Interviewer: The target is the bacterial acyl carrier protein AcpXL: MTQEEIKASILDIISEIVPDEDTSQLDPDLRIRDQINLDSMDFLDIIMELRKRYKVEVPEEDYPKLATLNSCVAYLEPLLKDK

The starting minibinder is: SLLRRVVKEIKKQLVKVLEKVAKAGIKMTDDVIEYVFRKGMKIAYLKFGVESKMRAELRIKFRPVMEELKKEVKEKGLNGNQAVVVLKKLLKKV

Folding the sequences together gives this model.
């Protein structure tokens, strides 16, 4: 998957989990939780969707690396290179 | 029902995780409470293979508990052991 495909997938997952939030204005370098109403339970569902869709298990010590849209892409790109 | 069994497991795991936090002497903050709920719910989700539709229902059931616990901890300056007592009370409503 390309960086743009990964970004689009993350935005799709977020939109499914919090459909009442507008994700079209997200600054990709700012913390997602500071821009939309997304709590720890919503975040867990992002993790569970990554596991289901891509068989990616994100260890808990890596959760801080998923704070922004761009950091999510950077984290996932090497794991999703061949997909 | 599967939903009832998963709810029972989440209650159990939330108490267990919060008790470990309390025993470690960790200061009760919003971030710590969010960690407790994230950790406890993940354990149950993995144990029962909980699918996305049921996870959405479970977020609706448990978000009010998490938010009320945050509120009481902040308002009353609760330590971990006191937070366990409050959590157990709140979970009776679920």

Designer: Every structure and outcome here is a computed prediction, not a laboratory measurement.

Interviewer: If the binder adopts p.Glu34Ser and p.Lys39Leu, are they worth keeping?

Designer: No, predicted binding declines sharply, so the starting design remains our reference, the best so far. In binder helix 2, Glu34 forms a salt bridge with target Arg33 and a backbone hydrogen bond to target Ser40, while Lys39 pairs with target Glu60. The mutant has no reliable placement, perhaps because those charges are gone.

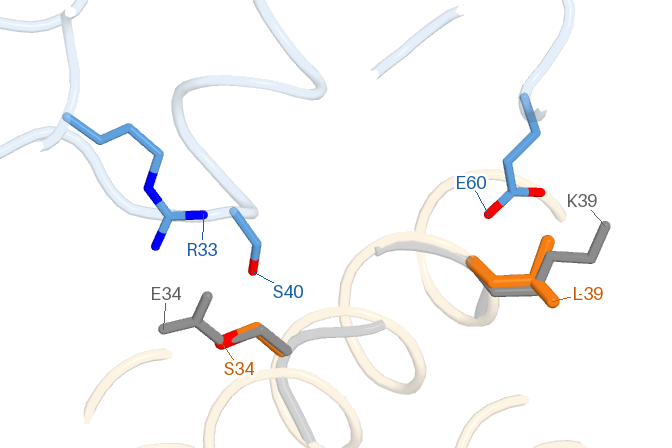
Replacements p.Glu34Ser and p.Lys39Leu on the reference pose, with old side chains gray, new ones orange, and target Arg33, Ser40 and Glu60 blue. Throughout, dashed lines are the polar contacts of just the one model drawn; the text counts only contacts that most of the models share.

Interviewer: Suppose someone swaps in p.Glu34Leu and p.Leu46Asp. Is that an upgrade?

Designer: No, a large predicted downgrade, with no dependable docking. Leucine cannot pair with target Arg33, and aspartate puts a charge where binder Leu46, also in helix 2, rests against target Met48 and Arg51. Either could be responsible.

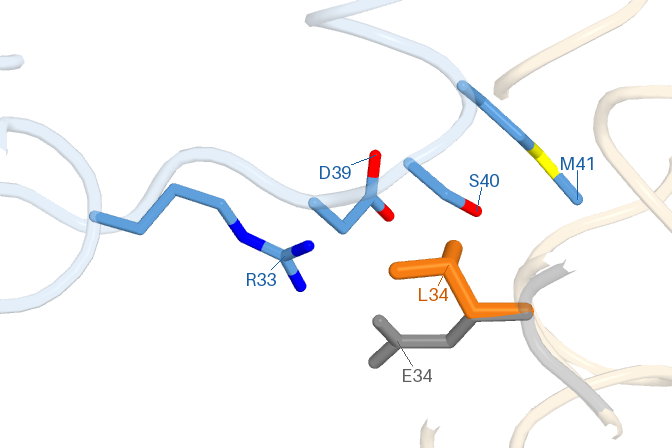
Replacement p.Glu34Leu on the reference pose, with target Arg33, Asp39, Ser40 and Met41.

Interviewer: Does the p.Arg63Phe mutant represent an improvement?

Designer: No, a severe regression in modelled binding. Arg63, in binder helix 3, makes salt bridges with target Asp39 and Asp42. A neutral aromatic ring cannot balance those acids, which may be why no convincing complex emerges.

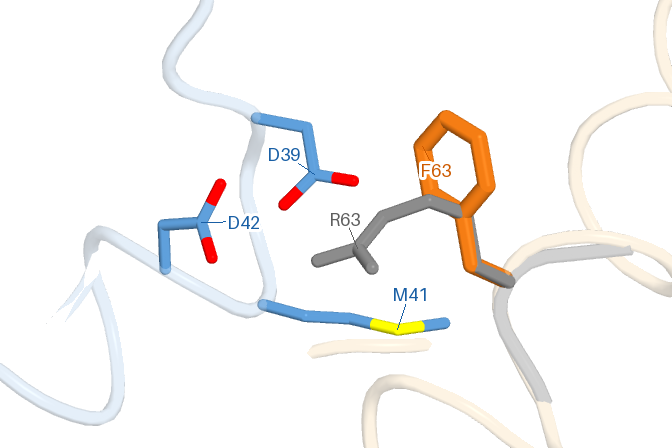
Replacement p.Arg63Phe on the reference pose, with target Asp39, Met41 and Asp42.

Interviewer: Should I expect p.Lys42Ala with p.Arg59Trp to leave binding intact, or change it?

Designer: Expect a change, much for the worse. Lys42 in binder helix 2 touches target Leu44, pairs with Glu57 and hydrogen-bonds to Tyr63. Arg59 in binder helix 3 lies against target Met41 and bridges Asp42 and Asp45. Both positive charges disappear and the placement becomes uncertain, so I cannot divide the blame.

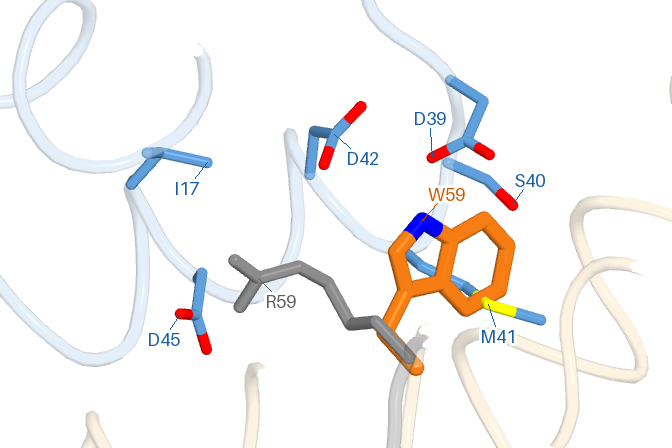
Replacement p.Arg59Trp on the reference pose, near target Met41, Asp42 and Asp45.

Interviewer: Do p.Arg55Lys and p.Met66Thr push predicted affinity up or down?

Designer: Far down, and the computed pose is unreliable. In binder helix 3, Arg55 pairs with target Asp45 and Glu49 and leans on target Met48, while binder Met66 meets target Met41. Lysine keeps the charge but lacks arginine's broad hydrogen-bonding tip, and threonine is shorter than methionine. Either difference might matter.

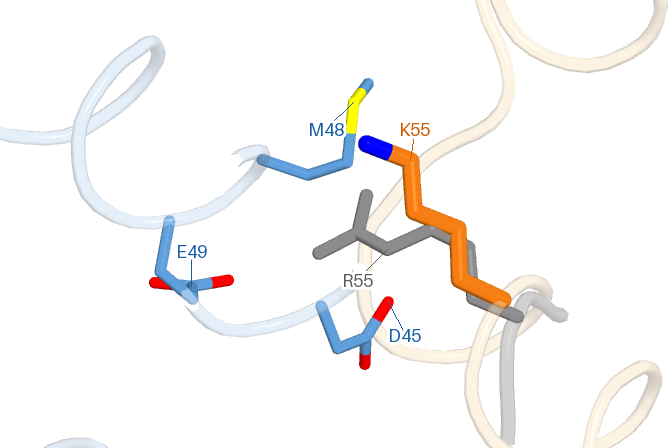
Replacement p.Arg55Lys on the reference pose, with target Asp45, Met48 and Glu49.

Interviewer: Would p.Lys39Gln and p.Glu51Arg be worth keeping together?

Designer: No, predicted binding falls steeply, leaving no trustworthy pose. Glutamine gives up the charge facing target Glu60. Glu51, in a binder loop, pairs with target Lys52, which arginine could repel instead.

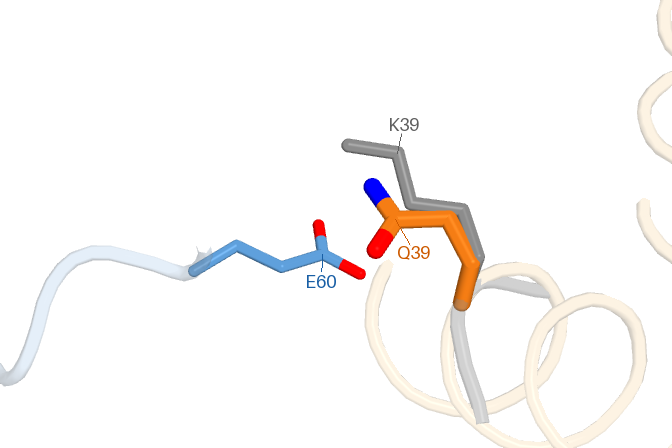
Replacement p.Lys39Gln on the reference pose, beside target Glu60.

Interviewer: Suppose p.Asp31Glu goes in. Would that be an upgrade?

Designer: No, more of a wash in the predictions, so the reference stays. This replacement lengthens an acidic side chain in binder helix 2, and neither version keeps up any contact with the target.

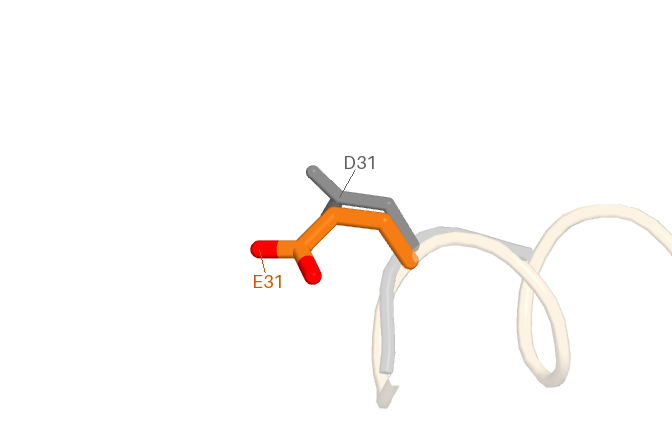
Replacement p.Asp31Glu, with no target residue near enough to draw.

Interviewer: Is the p.Arg63Leu mutant an improvement?

Designer: No, a major predicted regression, without a credible complex. Like phenylalanine, leucine cannot form salt bridges with target Asp39 and Asp42. Since a smaller hydrophobic residue also fails, lost charge seems a likelier cause than ring bulk.

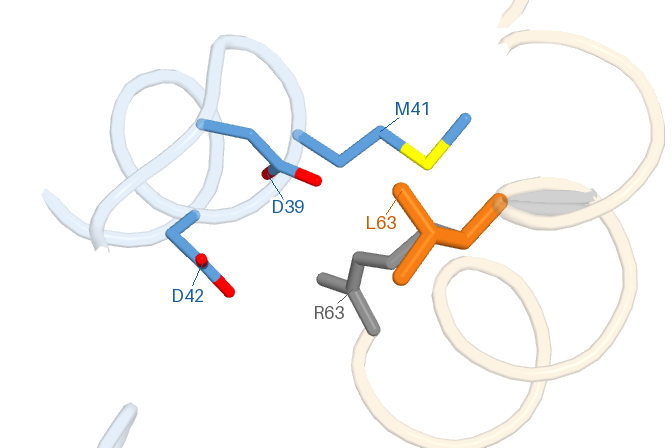
Replacement p.Arg63Leu on the reference pose, with target Asp39, Met41 and Asp42.

Interviewer: Should I expect p.Arg59Glu to preserve binding, or alter it?

Designer: Alter it, greatly for the worse by prediction. An acid now occupies the position whose arginine pairs with target Asp42 and Asp45. Repulsion is a reasonable inference, though the mutant's pose is too uncertain to show it.

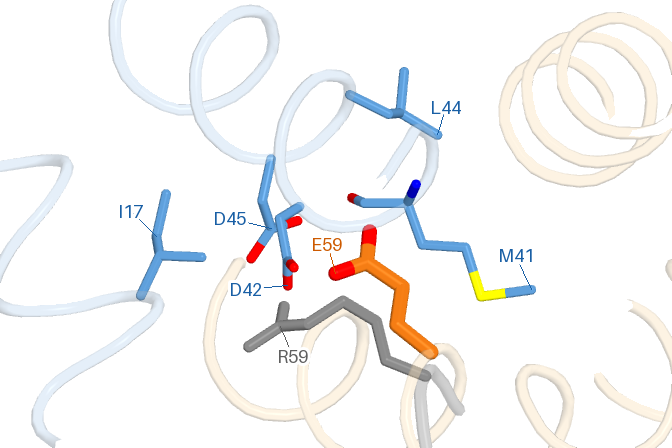
Replacement p.Arg59Glu on the reference pose, near target Met41, Asp42 and Asp45.

Interviewer: I'd welcome your opinion on whether p.Glu34His moves computed affinity up or down.

Designer: Down, a long way, with no settled docking. Histidine can hydrogen-bond but offers target Arg33 no negative charge. Because this replacement comes alone, it suggests that binder Glu34 matters in itself.

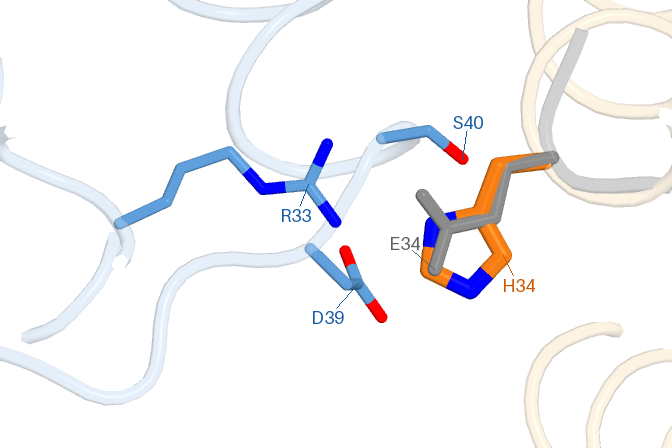
Replacement p.Glu34His on the reference pose, with target Arg33, Asp39 and Ser40.

Interviewer: If p.Lys42Arg and p.Arg59Glu are adopted, are they worth keeping?

Designer: No, modelled binding declines heavily and the placement is unresolved. Arginine retains the charge facing target Glu57, but p.Arg59Glu, facing target Asp42 and Asp45, is already very damaging alone. We learn only that p.Lys42Arg does not rescue it.

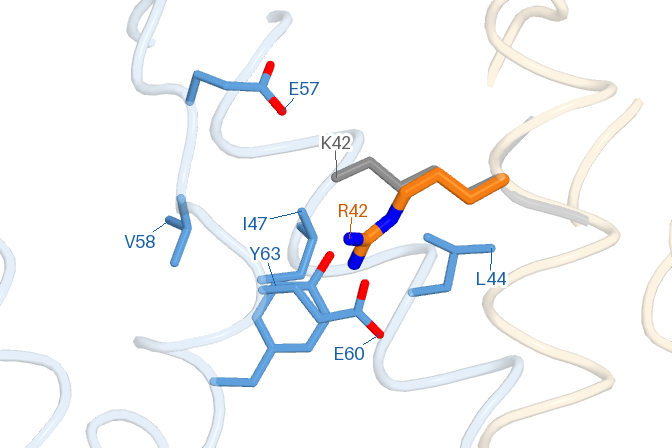
Replacement p.Lys42Arg on the reference pose, near target Leu44, Glu57, Glu60 and Tyr63.

Interviewer: Suppose someone introduces p.Ser52Asn. Is that an upgrade?

Designer: No, a large predicted downgrade. Ser52, in binder helix 3, only grazes target Glu49, yet the mutant cannot be placed with confidence. The contacts do not explain this.

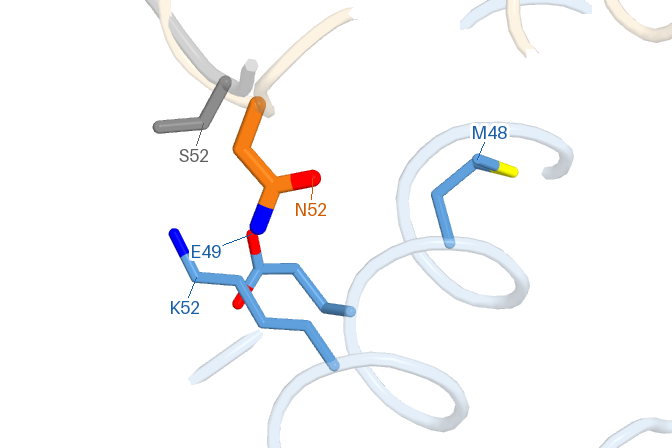
Replacement p.Ser52Asn on the reference pose, with target Met48, Glu49 and Lys52.

Interviewer: Does combining p.Arg38Leu with p.Arg59Val represent an improvement?

Designer: No, a severe regression in predicted binding, with no reliable pose. Arg38 in binder helix 2 pairs with target Glu60 and rests on target Tyr63, while binder Arg59 engages target Asp42 and Asp45. Both charges go at once, so this mutant cannot separate their effects.

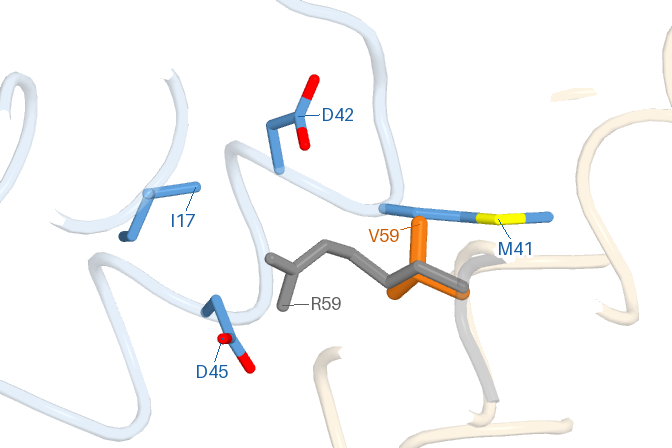
Replacement p.Arg59Val on the reference pose, with target Ile17, Met41, Asp42 and Asp45.

Interviewer: Should I expect p.Lys42Ile to leave binding intact, or change it?

Designer: Expect a change for the worse, so the starting design is still the reference. Isoleucine keeps the contact with target Leu44 but loses the salt bridge to target Glu57 and the hydrogen bond to Tyr63. Lysine's charged tip apparently adds something that hydrocarbon alone cannot.

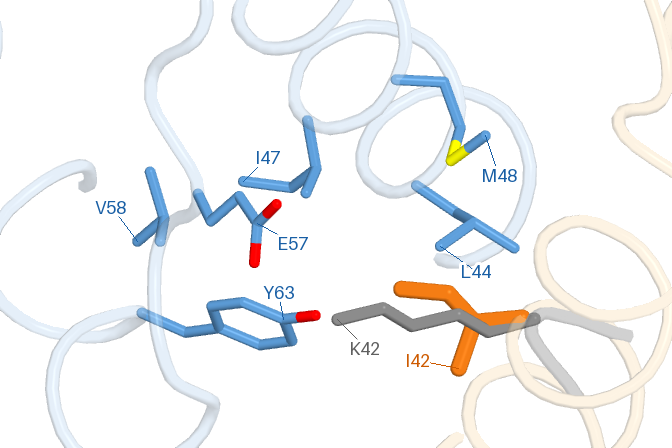
Replacement p.Lys42Ile near target Leu44, Glu57 and Tyr63.

Interviewer: Which way do p.Tyr35Met and p.Glu67Asn push modelled affinity?

Designer: Up, by a large predicted margin, and this mutant becomes the reference. Tyr35 in binder helix 2 lies against target Glu60, whereas Met35 has no lasting contact. Binder position 67 has none before or after. Binder Lys39 now nestles against target Glu60 as well as pairing with it. Removing the ring may make room, and removing an acid may suit this acidic surface, but neither replacement can be credited alone.

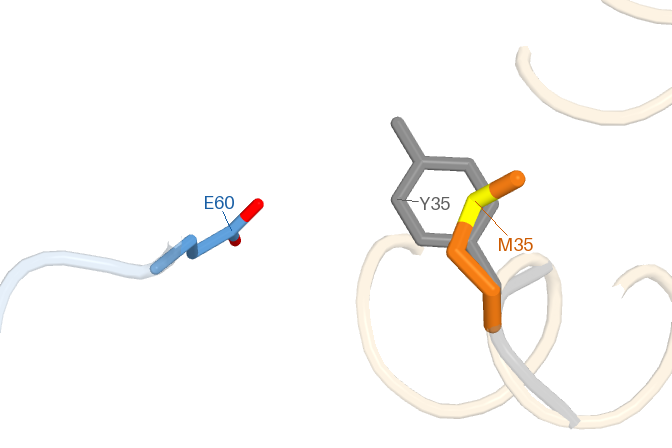
Replacement p.Tyr35Met beside target Glu60.

Interviewer: If p.Glu34Arg and p.Tyr45Val are added, are they worth keeping?

Designer: No, predicted binding drops drastically, and the docking becomes doubtful. Arginine sets a like charge opposite target Arg33. Tyr45, in binder helix 2, covers target Leu44 and Met48, which the smaller valine may struggle to reach. Either could contribute.

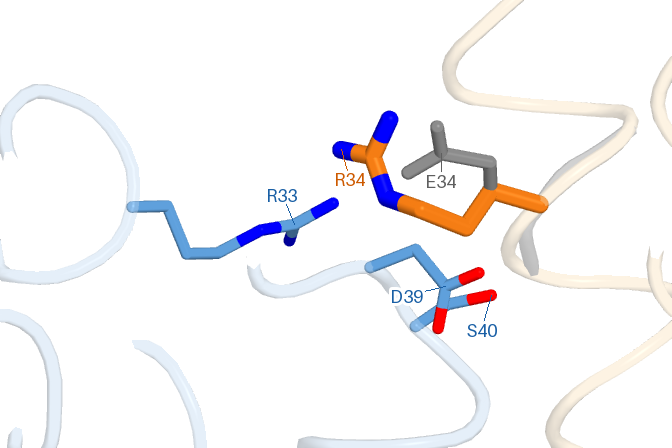
Replacement p.Glu34Arg on the reference pose, with target Arg33, Asp39 and Ser40.

Interviewer: Suppose someone swaps in p.Lys39Ile. Would that be an upgrade?

Designer: No, a downgrade in computed binding. Lysine lies along target Glu60 and forms a salt bridge with it, while isoleucine merely brushes it. That argues for a long, positive side chain here.

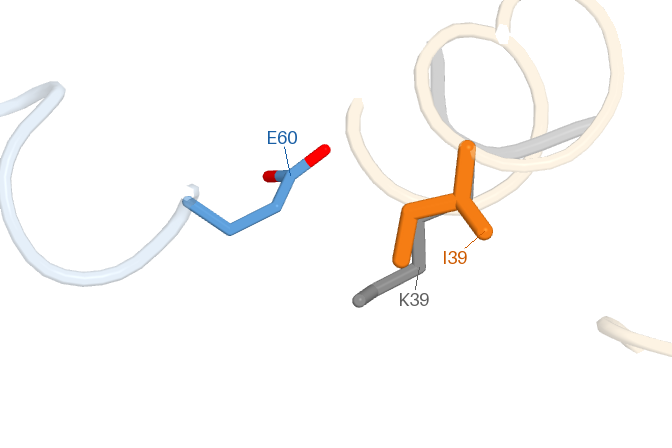
Replacement p.Lys39Ile beside target Glu60.

Interviewer: Does p.Arg38Leu by itself represent an improvement?

Designer: Yes, a predicted improvement, and it joins the reference. Going into this comparison, binder Arg38 touches target Leu44 and Tyr63 but no longer pairs with Glu60. Leucine keeps that packing and adds target Ser40 and Phe43, so it seems to suit this largely hydrophobic patch.

Elsewhere, binder Glu34 gains a hydrogen bond to the backbone of target Ser40. Binder Lys42 gains a salt bridge with target Glu60, while binder Lys39 keeps only its salt bridge there. This points toward p.Arg59Val as the trouble in the earlier pairing, although the background differs.

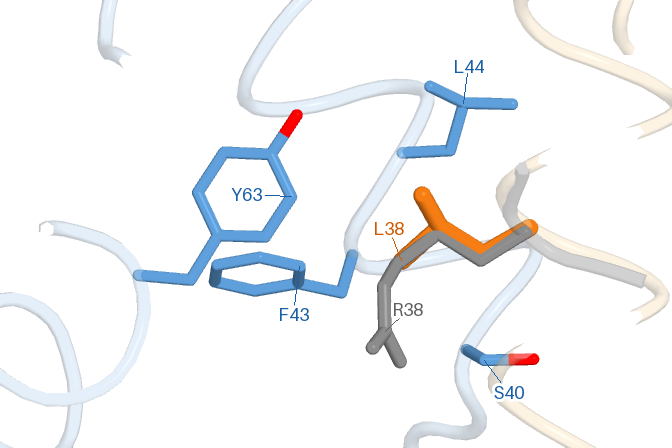
Replacement p.Arg38Leu with target Ser40, Phe43, Leu44 and Tyr63.

Interviewer: Should I expect p.Leu46Glu with p.Arg63Asn to leave binding intact, or change it?

Designer: Change it, much for the worse in the predictions, so neither is kept. Binder Glu46 gains a salt bridge with target Arg51 but gives up leucine's packing against target Met48 and Arg51. Binder Asn63 hydrogen-bonds to target Asp39 and touches target Met41, but lacks arginine's salt bridges. Binder Leu38 also loses target Leu44, and binder Lys42 loses target Glu57 and Tyr63. The new contacts apparently cannot offset these losses.

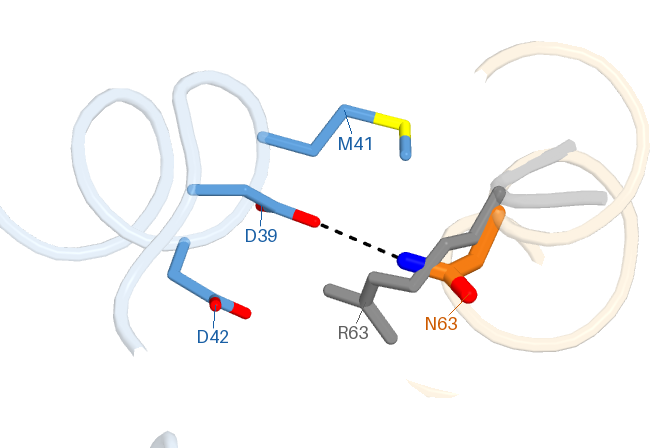
Replacement p.Arg63Asn with target Asp39, Met41 and Asp42.

Interviewer: Which design comes out best overall?

Designer: The one carrying p.Tyr35Met, p.Arg38Leu and p.Glu67Asn, which has a confidently modelled interface and is predicted to bind far better than the start: SLLRRVVKEIKKQLVKVLEKVAKAGIKMTDDVIEMVFLKGMKIAYLKFGVESKMRAELRIKFRPVMNELKKEVKEKGLNGNQAVVVLKKLLKKV

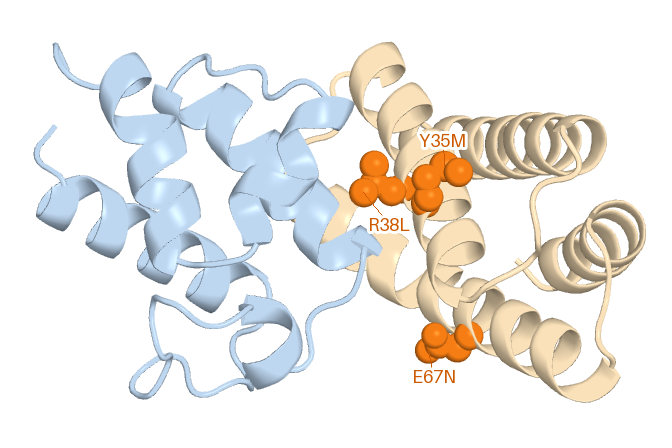
The whole final complex, with the target pale blue, the binder pale orange and the side chains that differ from the start as orange spheres.

Interviewer: What does this target want from a binder?

Designer: The predictions favor matched charges around a hydrophobic centre. On binder helix 3, they favor arginines at 55, 59 and 63, facing target Asp39, Asp42, Asp45 and Glu49. On helix 2, they favor glutamate at 34 for target Arg33 and Ser40, and lysines at 39 and 42 for target Glu60 and Glu57.

Between these, leucine is preferred to arginine at binder position 38, against target Phe43, Leu44 and Tyr63. Binder Tyr45 and Leu46 cover target Met48, while binder Phe37, Met41, Phe62 and Met66 surround the target's own Met41. Large hydrophobic side chains look suitable at those positions, though no mutant isolates them. Binder Met35 and Asn67 are favored as a pair, despite making no steady contact.

The predictions argue against removing or reversing the charges at binder positions 34, 39, 42, 59 and 63 and, less directly, against an acid at 46. Even mild-looking replacements at the edge of the interface, such as p.Ser52Asn, can be costly.